Target: mRNA interferase from Enterococcus, sequence MVRQGDILFIDLNPTKGNEMAKKRPCVVVSNDYYNKSFNTVLVMPISSSKKYLEEKFVRSNAFQTVTETQKSKVQGTILCQHIRSVDLLHRSNLEVVDTVTAEMKERLSEITKYFF

Starting nanobody, numbered sequentially along the chain: QVQLQESGGGLVQAGGSLRLSCAASERSLSDYVVGWFRQGPGKEREFAAAIFPDGAVFYYADSVKGRFTISRDNDKNTVYLQMNSLKPDDTAVYYCAAGRDISYSRATRPESYSYWGQGTQVTVSS

Modelled complex:
């Protein structure tokens, strides 16, 4: 079962405009109760683009730098503003690649409060 | 139809470092999983490291974890393997390989990859 903080490859297509596209790593940010109760989960995409290392992005809570994961298999920037509801069964192979640290999981939960 | 060219191999003393390069021609590697495999004398080819198209996800064999770092430079259409703290057991021909639509768990399997370089020799002396 996929849990909060898990990272999977998710096919985000189709998309329009400024939406993040393509198959890419995403972190599950919805909690375990939500994930058990519904057929979709909330995710945030991860990007390795070097532009997110620029000062203006590093200062913003919407861009969370990932330098450490539980299995040390993922590095990049979580794009919190691209939070999205997805059907994991139909958009992924359900293979959990890695999990964010407990510290990052808490931080992402705090950040979602600024959307609502 | 992707042509891969390895470079950077050579002779190095134990404890030393080398950086291998895998440059592609004719096609961008941006949508490919790129892996490094190695084959030592009298041994089967084994997985060393892989990097996924996004550049954010990578996989290391236990034998190289902490010593090797895989990376990619999209502007140069090149994937690198930085090898530090080299040991005599790292002596091998190192092959770069590329494939599409490889799942994370299948990235360690040579049969998942469609294109292969010719290999570059790395020799670590004691």
């Amino acid at each position: 079962m996929v849990r909060q903080g898990d990272i999977l490859f998710i096919d985000l297509n189709p998309t329009k405009g400024n939406e993040m596209a393509k198959k890419r790593p995403c972190v599950v940010v919805s909690n375990d109760y939500y994930n058990k109760s519904f057929n979709t989960v909330l995710v945030m995409p991860i990007s390795s683009s070097k532009k997110y290392l620029e000062e203006k992005f590093v200062r913003s809570n919407a861009f969370q730098t990932v330098t450490e994961t539980q299995k040390s298999k993922v590095q990049g920037t979580i794009l919190c503003q691209h939070i999205r509801s997805v059907d994991l069964l139909h958009r992924s192979n359900l293979e959990v690649v890695d999990t964010v640290t407990a510290e990052m999981k808490e931080r992402l939960s705090e950040i979602t409060k600024y959307f609502f | 139809q992707v042509q891969l060219q390895e470079s950077g191999g050579g002779l190095v003393q134990a404890g030393g470092s080398l950086r291998l390069s895998c440059a592609a021609s004719e096609r961008s590697l941006s949508d490919y999983v790129v892996g490094w495999f190695r084959q030592g004398p009298g041994k089967e080819r084994e997985f060393a490291a892989a990097i996924f198209p996004d550049g954010a996800v990578f996989y290391y064999a236990d034998s190289v974890k902490g010593r090797f770092t895989i990376s990619r430079d999209n502007d140069k259409n090149t994937v690198y393997l930085q090898m530090n703290s080299l040991k005599p057991d790292d002596t091998a021909v190192y092959y770069c390989a590329a494939g599409r639509d490889i799942s994370y768990s299948r990235a360690t399997r040579p049969e998942s990859y469609s294109y292969w370089g010719q290999g570059t020799q790395v020799t670590v002396s004691s």

All structures here are computer models, and the effects on binding were predicted from them rather than measured.

## Variant 1

Phe58Trp enlarged a CDR2 residue that lay against target Lys73, Val74 and Gln75 and shared a backbone hydrogen bond with Lys73. Predicted affinity was much lower, and the starting design remained the template. No reliable binding pose emerged. The larger indole ring may have been hard to fit without disturbing the backbone pairing.

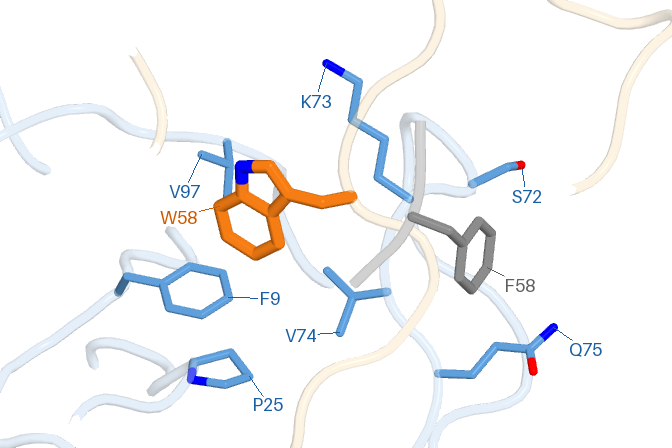
Phe58Trp near target Lys73, Val74 and Gln75, with the old side chain gray, the new one orange and target residues blue. The close-ups each come from a single predicted structure, whose polar contacts are dashed; the text goes by what most predictions agree on, which may be fewer bonds.

## Variant 2

Phe52Met, Ala56Tyr, Val57Glu and Phe58Glu all fell in CDR2. Phe52 had touched target Phe9, and Val57 both Phe9 and Pro25, while Ala56 and Phe58 made backbone hydrogen bonds to target Gln75 and Lys73, respectively.

Predicted affinity fell sharply, and the complex could not be modelled with confidence. A charged glutamate on the nonpolar Phe9/Pro25 patch was one plausible cause among several.

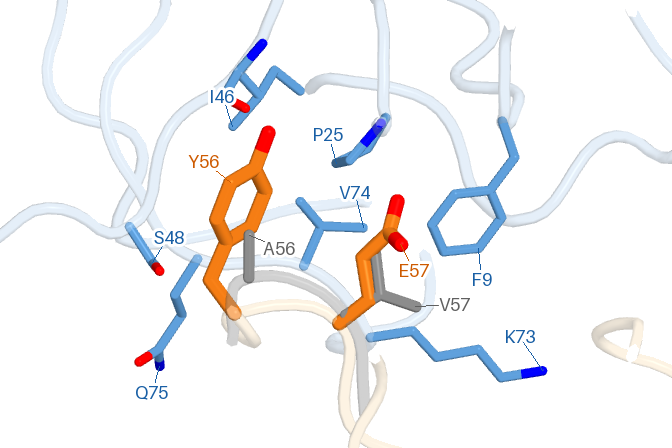
Ala56Tyr and Val57Glu overlaid on the template pose, near target Phe9, Pro25 and Gln75.

## Variant 3

Phe52Trp enlarged the ring resting on target Phe9. Predicted affinity was essentially unchanged, so the template kept phenylalanine. Trp52 still met Phe9, while the binder's Tyr104 lost its hydrogen bond to target Lys73. Either aromatic seemed acceptable at position 52.

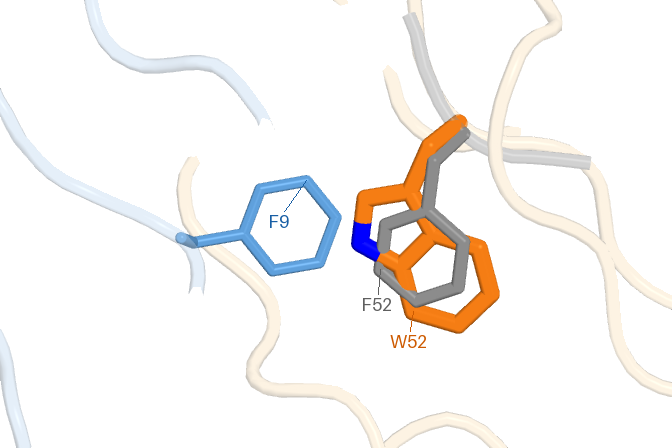
Phe52Trp beside target Phe9.

## Variant 4

This variant combined Gly55Arg and Val57Gly with Tyr104Ile and Ser105Thr in CDR3. Gly55 had grazed target Ser48, and Val57 covered Phe9 and Pro25. Tyr104 lay against target Lys73 and Val97, and both it and Ser105 hydrogen-bonded to target Glu95.

The result was a far lower predicted affinity, with no dependable pose. Stripping the side chain from position 57 could have left a nonpolar gap, although no substitution was isolated.

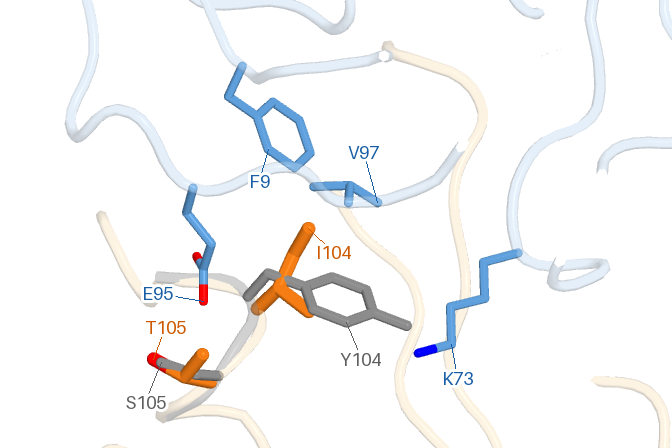
Tyr104Ile and Ser105Thr overlaid on the template pose, near target Lys73, Glu95 and Val97.

## Variant 5

Asp54Val changed a residue that touched target Pro25 and bonded through its backbone to Ser48. With it came Phe58Tyr, along target Lys73 to Gln75, and Tyr104Glu and Ser105Thr, at the two residues bonded to target Glu95.

Predicted affinity dropped steeply, and the binding geometry was uncertain. Glu104 would have brought negative charge close to target Glu95 and nonpolar Val97, which may have contributed.

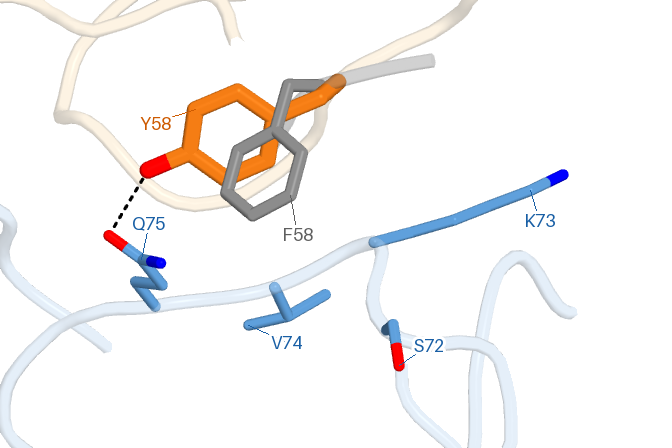
Phe58Tyr beside target Ser72, Lys73, Val74 and Gln75.

## Variant 6

Gly55Asp and Ser103Gly altered residues that only brushed the target, at Ser48 and at Asn93 and Glu95, respectively. Pro110Arg and Ser114Asp changed CDR3 residues with no consistent target contact.

Predicted affinity was far lower, and no convincing pose was found. The old contacts did not explain this. Exchanging glycines and prolines can reshape loops, so the effect may have been indirect.

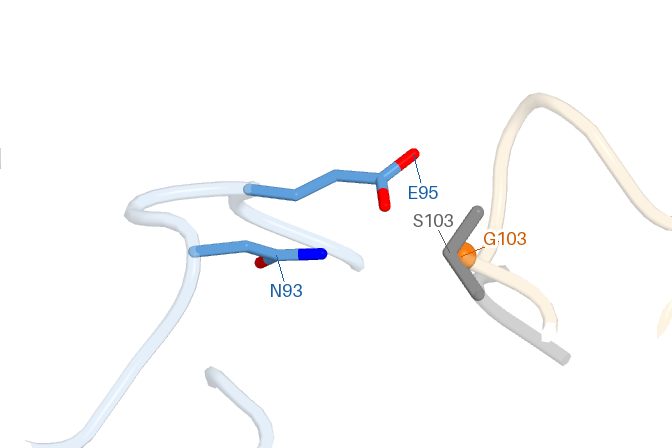
Ser103Gly near target Asn93 and Glu95.

## Variant 7

Phe52Leu and Gly55Ile changed the residues next to target Phe9 and Ser48. Tyr104His and Ser105Asn changed the pair bonded to target Glu95, of which Tyr104 also reached Lys73 and Val97.

The set gave a much lower predicted affinity and no trustworthy complex. Lost aromatic contact at 52, crowding at 55 and altered hydrogen bonding at 105 were all possible reasons.

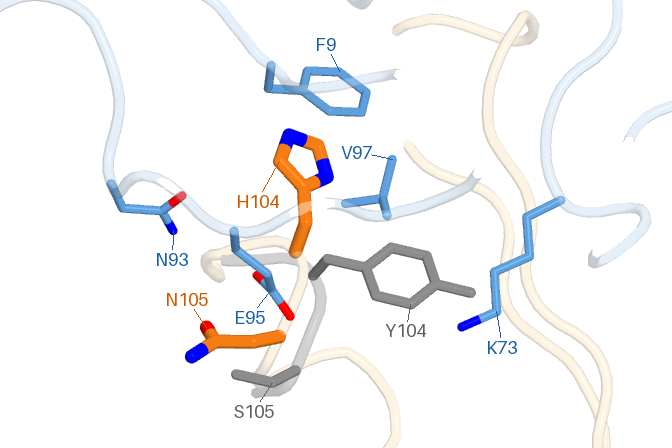
Tyr104His and Ser105Asn near target Lys73, Glu95 and Val97.

## Variant 8

Val57Tyr replaced the small branched side chain sitting on target Phe9 and Pro25. This alone lowered predicted affinity greatly. The nanobody no longer took up a reliable pose, suggesting that the patch had room for valine but not a long aromatic side chain.

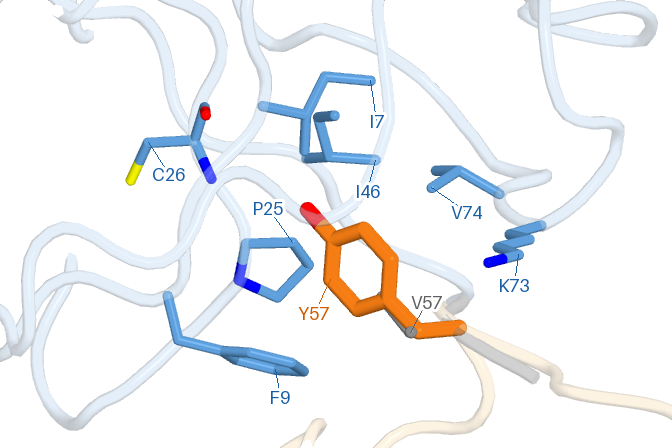
Val57Tyr overlaid on the template pose, near target Ile7, Phe9, Pro25 and Ile46.

## Variant 9

Phe52Trp returned at the target Phe9 contact, joined by Ala56Val, Ser103Arg and Tyr104Phe. Ala56 had offered a backbone bond to target Gln75, and Ser103 had hardly reached Asn93 and Glu95. Tyr104 had touched target Lys73 and Val97 and hydrogen-bonded to Lys73 and Glu95.

Predicted affinity was higher, and this variant became the template. Val56 kept the backbone bond and added packing against target Pro25, Ile46, Ser47 and Ser48, while Arg103 lay against Asn93. Trp52 stayed on target Phe9, and Phe104 retained everything but the hydrogen bond to Lys73. Better filling of the space around position 56 was an attractive explanation, though the gain belonged to the set.

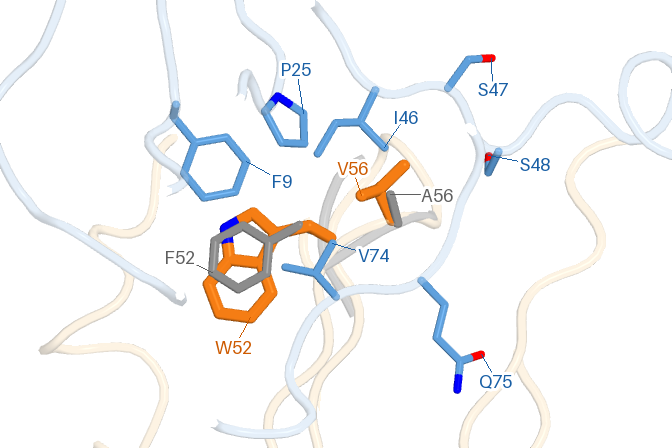
Ala56Val and Phe52Trp with target Phe9, Pro25, Ile46, Ser47 and Ser48.

## Variant 10

The substitutions were Asp54Tyr, Phe58Met, Tyr59Arg and Ser105Lys. Asp54 had contacted target Pro25 and Ser48, Phe58 had met Lys73 and Gln75, Tyr59 had skimmed Lys73, and Ser105 had bonded twice to Glu95.

Predicted affinity came out far below the template's, without a credible pose. Arg59 may have been repelled by target Lys73, and lysine was probably too long to reproduce the serine's side-chain bond.

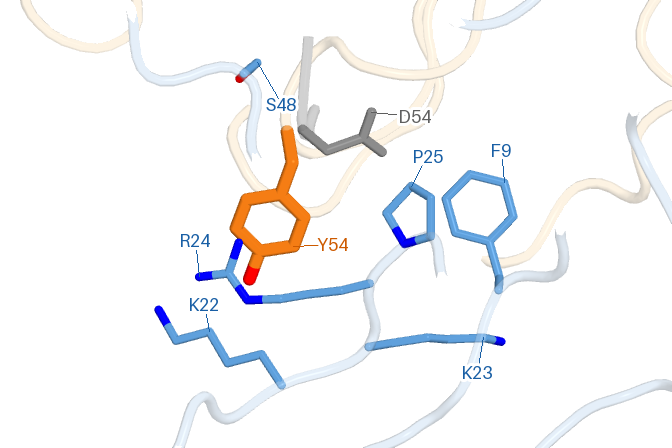
Asp54Tyr near target Lys22, Lys23, Arg24 and Pro25.

## Variant 11

Asp54Tyr and Val56Leu changed two residues facing target Pro25 and Ser48. Arg103Leu replaced the side chain on target Asn93, and Phe104Val the ring on Lys73 and Val97.

A large fall in predicted affinity followed, and the pose was unresolved. Tyrosine and leucine together could have crowded CDR2, but the four effects could not be separated.

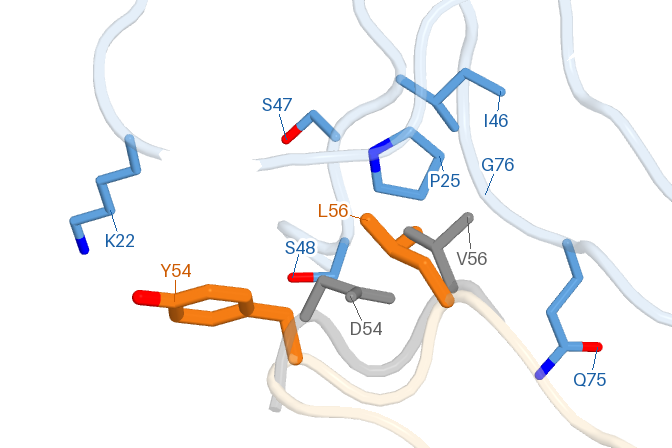
Val56Leu and Asp54Tyr near target Pro25, Ile46, Ser48 and Gln75.

## Variant 12

Phe104Val was next made alone, shrinking the residue that touched target Lys73 and Val97 and bonded through its backbone to Glu95. Predicted affinity was much higher, making this the new template.

Val104 preserved all those contacts, and the binder's Arg103 now also lay against target Glu95. A compact, beta-branched side chain may have let CDR3 settle better against the target strand. The loss in variant 11 therefore probably came from the other substitutions or their combination with this one.

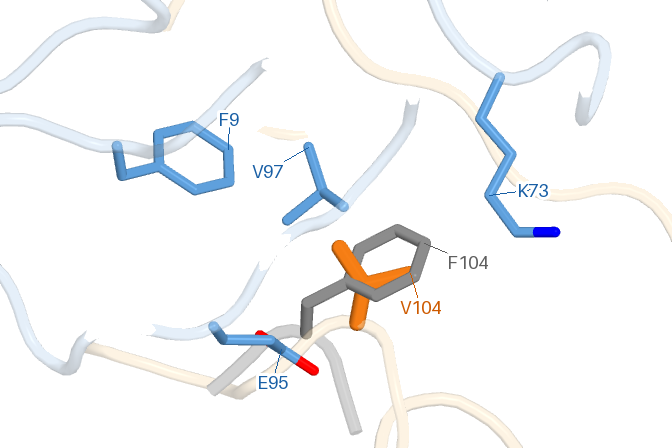
Phe104Val with target Phe9, Lys73, Glu95 and Val97.

## Variant 13

Asp54Glu lengthened the acid that touched target Pro25 and made a backbone bond to Ser48. Predicted affinity barely moved, and the template was retained.

Glu54 kept the Ser48 bond but traded Pro25 for packing and a salt bridge with target Arg24. The new ion pair may only have offset the lost contact and the cost of shedding water.

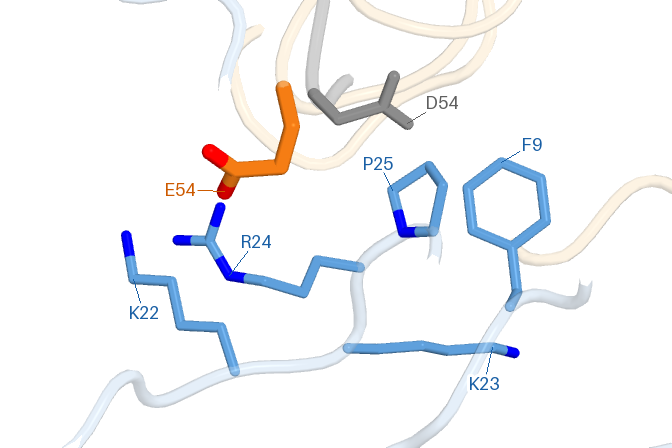
Asp54Glu near target Lys23, Arg24 and Pro25.

## Variant 14

Gly55Leu, Tyr59Gln, Asp101Trp and Val104Lys were made together. In the template, Gly55 lightly touched target Ser48 and Gln75, Tyr59 rested on Lys73, Asp101 formed a salt bridge with Lys23, and Val104 met Lys73 and Val97.

Predicted affinity was sharply lower, and no pose could be trusted. Trp101 could not form the salt bridge, and Lys104 would have put positive charge beside target Lys73. Either might have hurt.

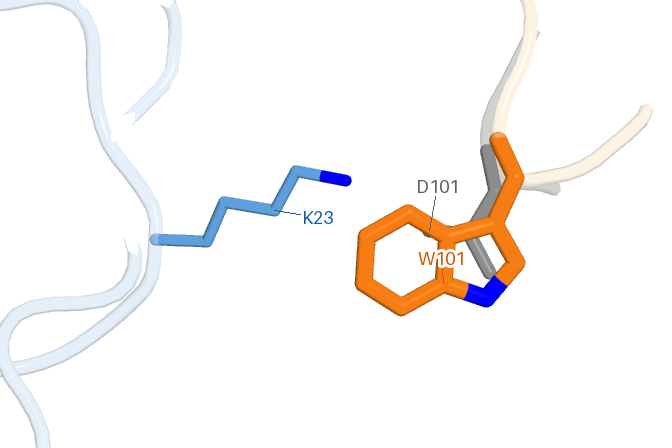
Asp101Trp overlaid on the template pose, beside target Lys23.

## Variant 15

Asp54Glu, at the contact with target Pro25 and Ser48, was combined with Gly55Ala, at the fringe of Ser48 and Gln75. Arg106Gly and Ser112Glu changed CDR3 residues that had no persistent target contact.

Predicted affinity rose, and all four entered the template. Glu54 again paired with target Arg24, Ala55 remained marginal, and Gly106 and Glu112 made no lasting contact. Since Asp54Glu alone had been neutral, the contacts did not account for the gain. Loop shape, or a more negative binder facing a basic surface, might have mattered.

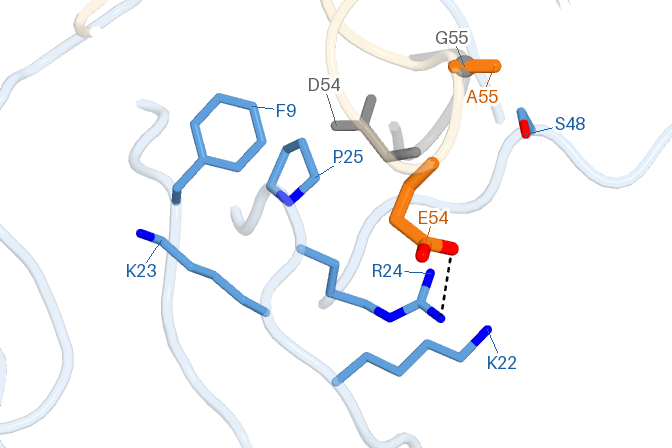
Asp54Glu and Gly55Ala near target Arg24, Pro25 and Ser48.

## Variant 16

This variant carried Pro53Leu, Val56Asn, Phe58Val and Asp101Glu. Pro53 had grazed target Phe9, and Val56 had nestled against Pro25 and Ile46 to Ser48. Phe58 had supplied a backbone bond to target Lys73, and Asp101 the salt bridge to Lys23.

Predicted affinity fell a long way, leaving no well-defined complex. Losing the proline's rigidity or the valine's nonpolar surface could have unsettled CDR2.

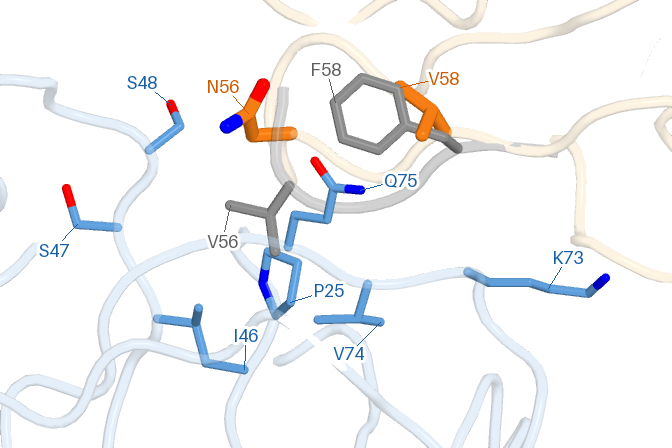
Val56Asn and Phe58Val overlaid on the template pose, near target Pro25, Ile46, Lys73 and Gln75.

## Variant 17

Glu54Ser replaced the partner of target Arg24, and Val56Ile enlarged the residue against Pro25 and Ile46. Arg103Phe and Ser105Ala changed two residues contacting target Glu95, with Arg103 also touching Asn93.

Predicted affinity was far lower, and the pose was doubtful. Removing an acid, a base and a hydroxyl at once probably left the target's charged residues poorly matched, though none could be singled out.

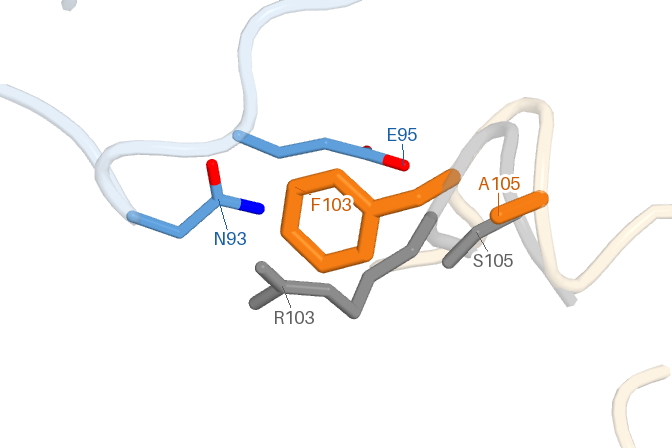
Arg103Phe and Ser105Ala overlaid on the template pose, beside target Asn93 and Glu95.

## Variant 18

Val56Asn alone put an amide of similar size where valine had touched target Pro25, Ile46, Ser47 and Ser48 and bonded through its backbone to Gln75. Predicted affinity was much lower, so valine stayed.

Asn56 kept the backbone bond and the Pro25 and Ser48 contacts but lost Ile46 and Ser47. This suggested that the site rewarded nonpolar packing, which a polar side chain could not replace.

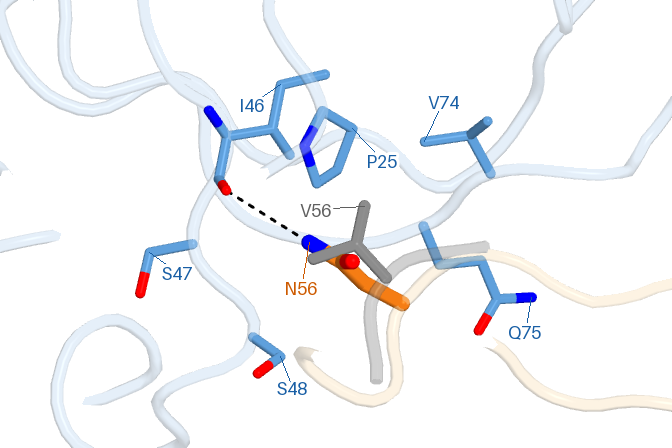
Val56Asn with target Pro25, Ile46, Ser47, Ser48 and Gln75.

## The final design

Variant 15 was the best overall, with a confidently modelled interface and a much higher predicted affinity than the start. It carried Phe52Trp, Asp54Glu, Gly55Ala, Ala56Val, Ser103Arg, Tyr104Val, Arg106Gly and Ser112Glu.

Final sequence: QVQLQESGGGLVQAGGSLRLSCAASERSLSDYVVGWFRQGPGKEREFAAAIWPEAVVFYYADSVKGRFTISRDNDKNTVYLQMNSLKPDDTAVYYCAAGRDIRVSGATRPEEYSYWGQGTQVTVSS

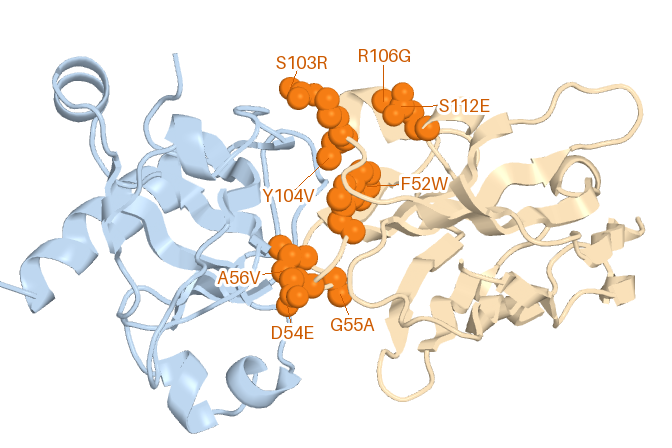
The final complex, with the target pale blue, the binder pale orange and side chains that differ from the start as orange spheres.

The predictions favored compact nonpolar side chains at three binder positions: Val56 against target Pro25 and Ile46, Val57 on Phe9 and Pro25, and Val104 against Lys73 and Val97. These sat among backbone hydrogen bonds from binder positions 54, 56, 58 and 104 to target Ser48, Gln75, Lys73 and Glu95, respectively.

Either aromatic tried at 52 suited target Phe9, and either acid worked at 54. The best model also placed Tyr59 on target Lys73, Asp101 opposite Lys23, and Arg103 and Ser105 at Glu95, although these four were never tested singly.

The clearest things to avoid, by these predictions, were a bulky ring at 57, tryptophan in place of Phe58 and polar asparagine at 56. At 104, a ring was tolerated, but valine was strongly favored over phenylalanine.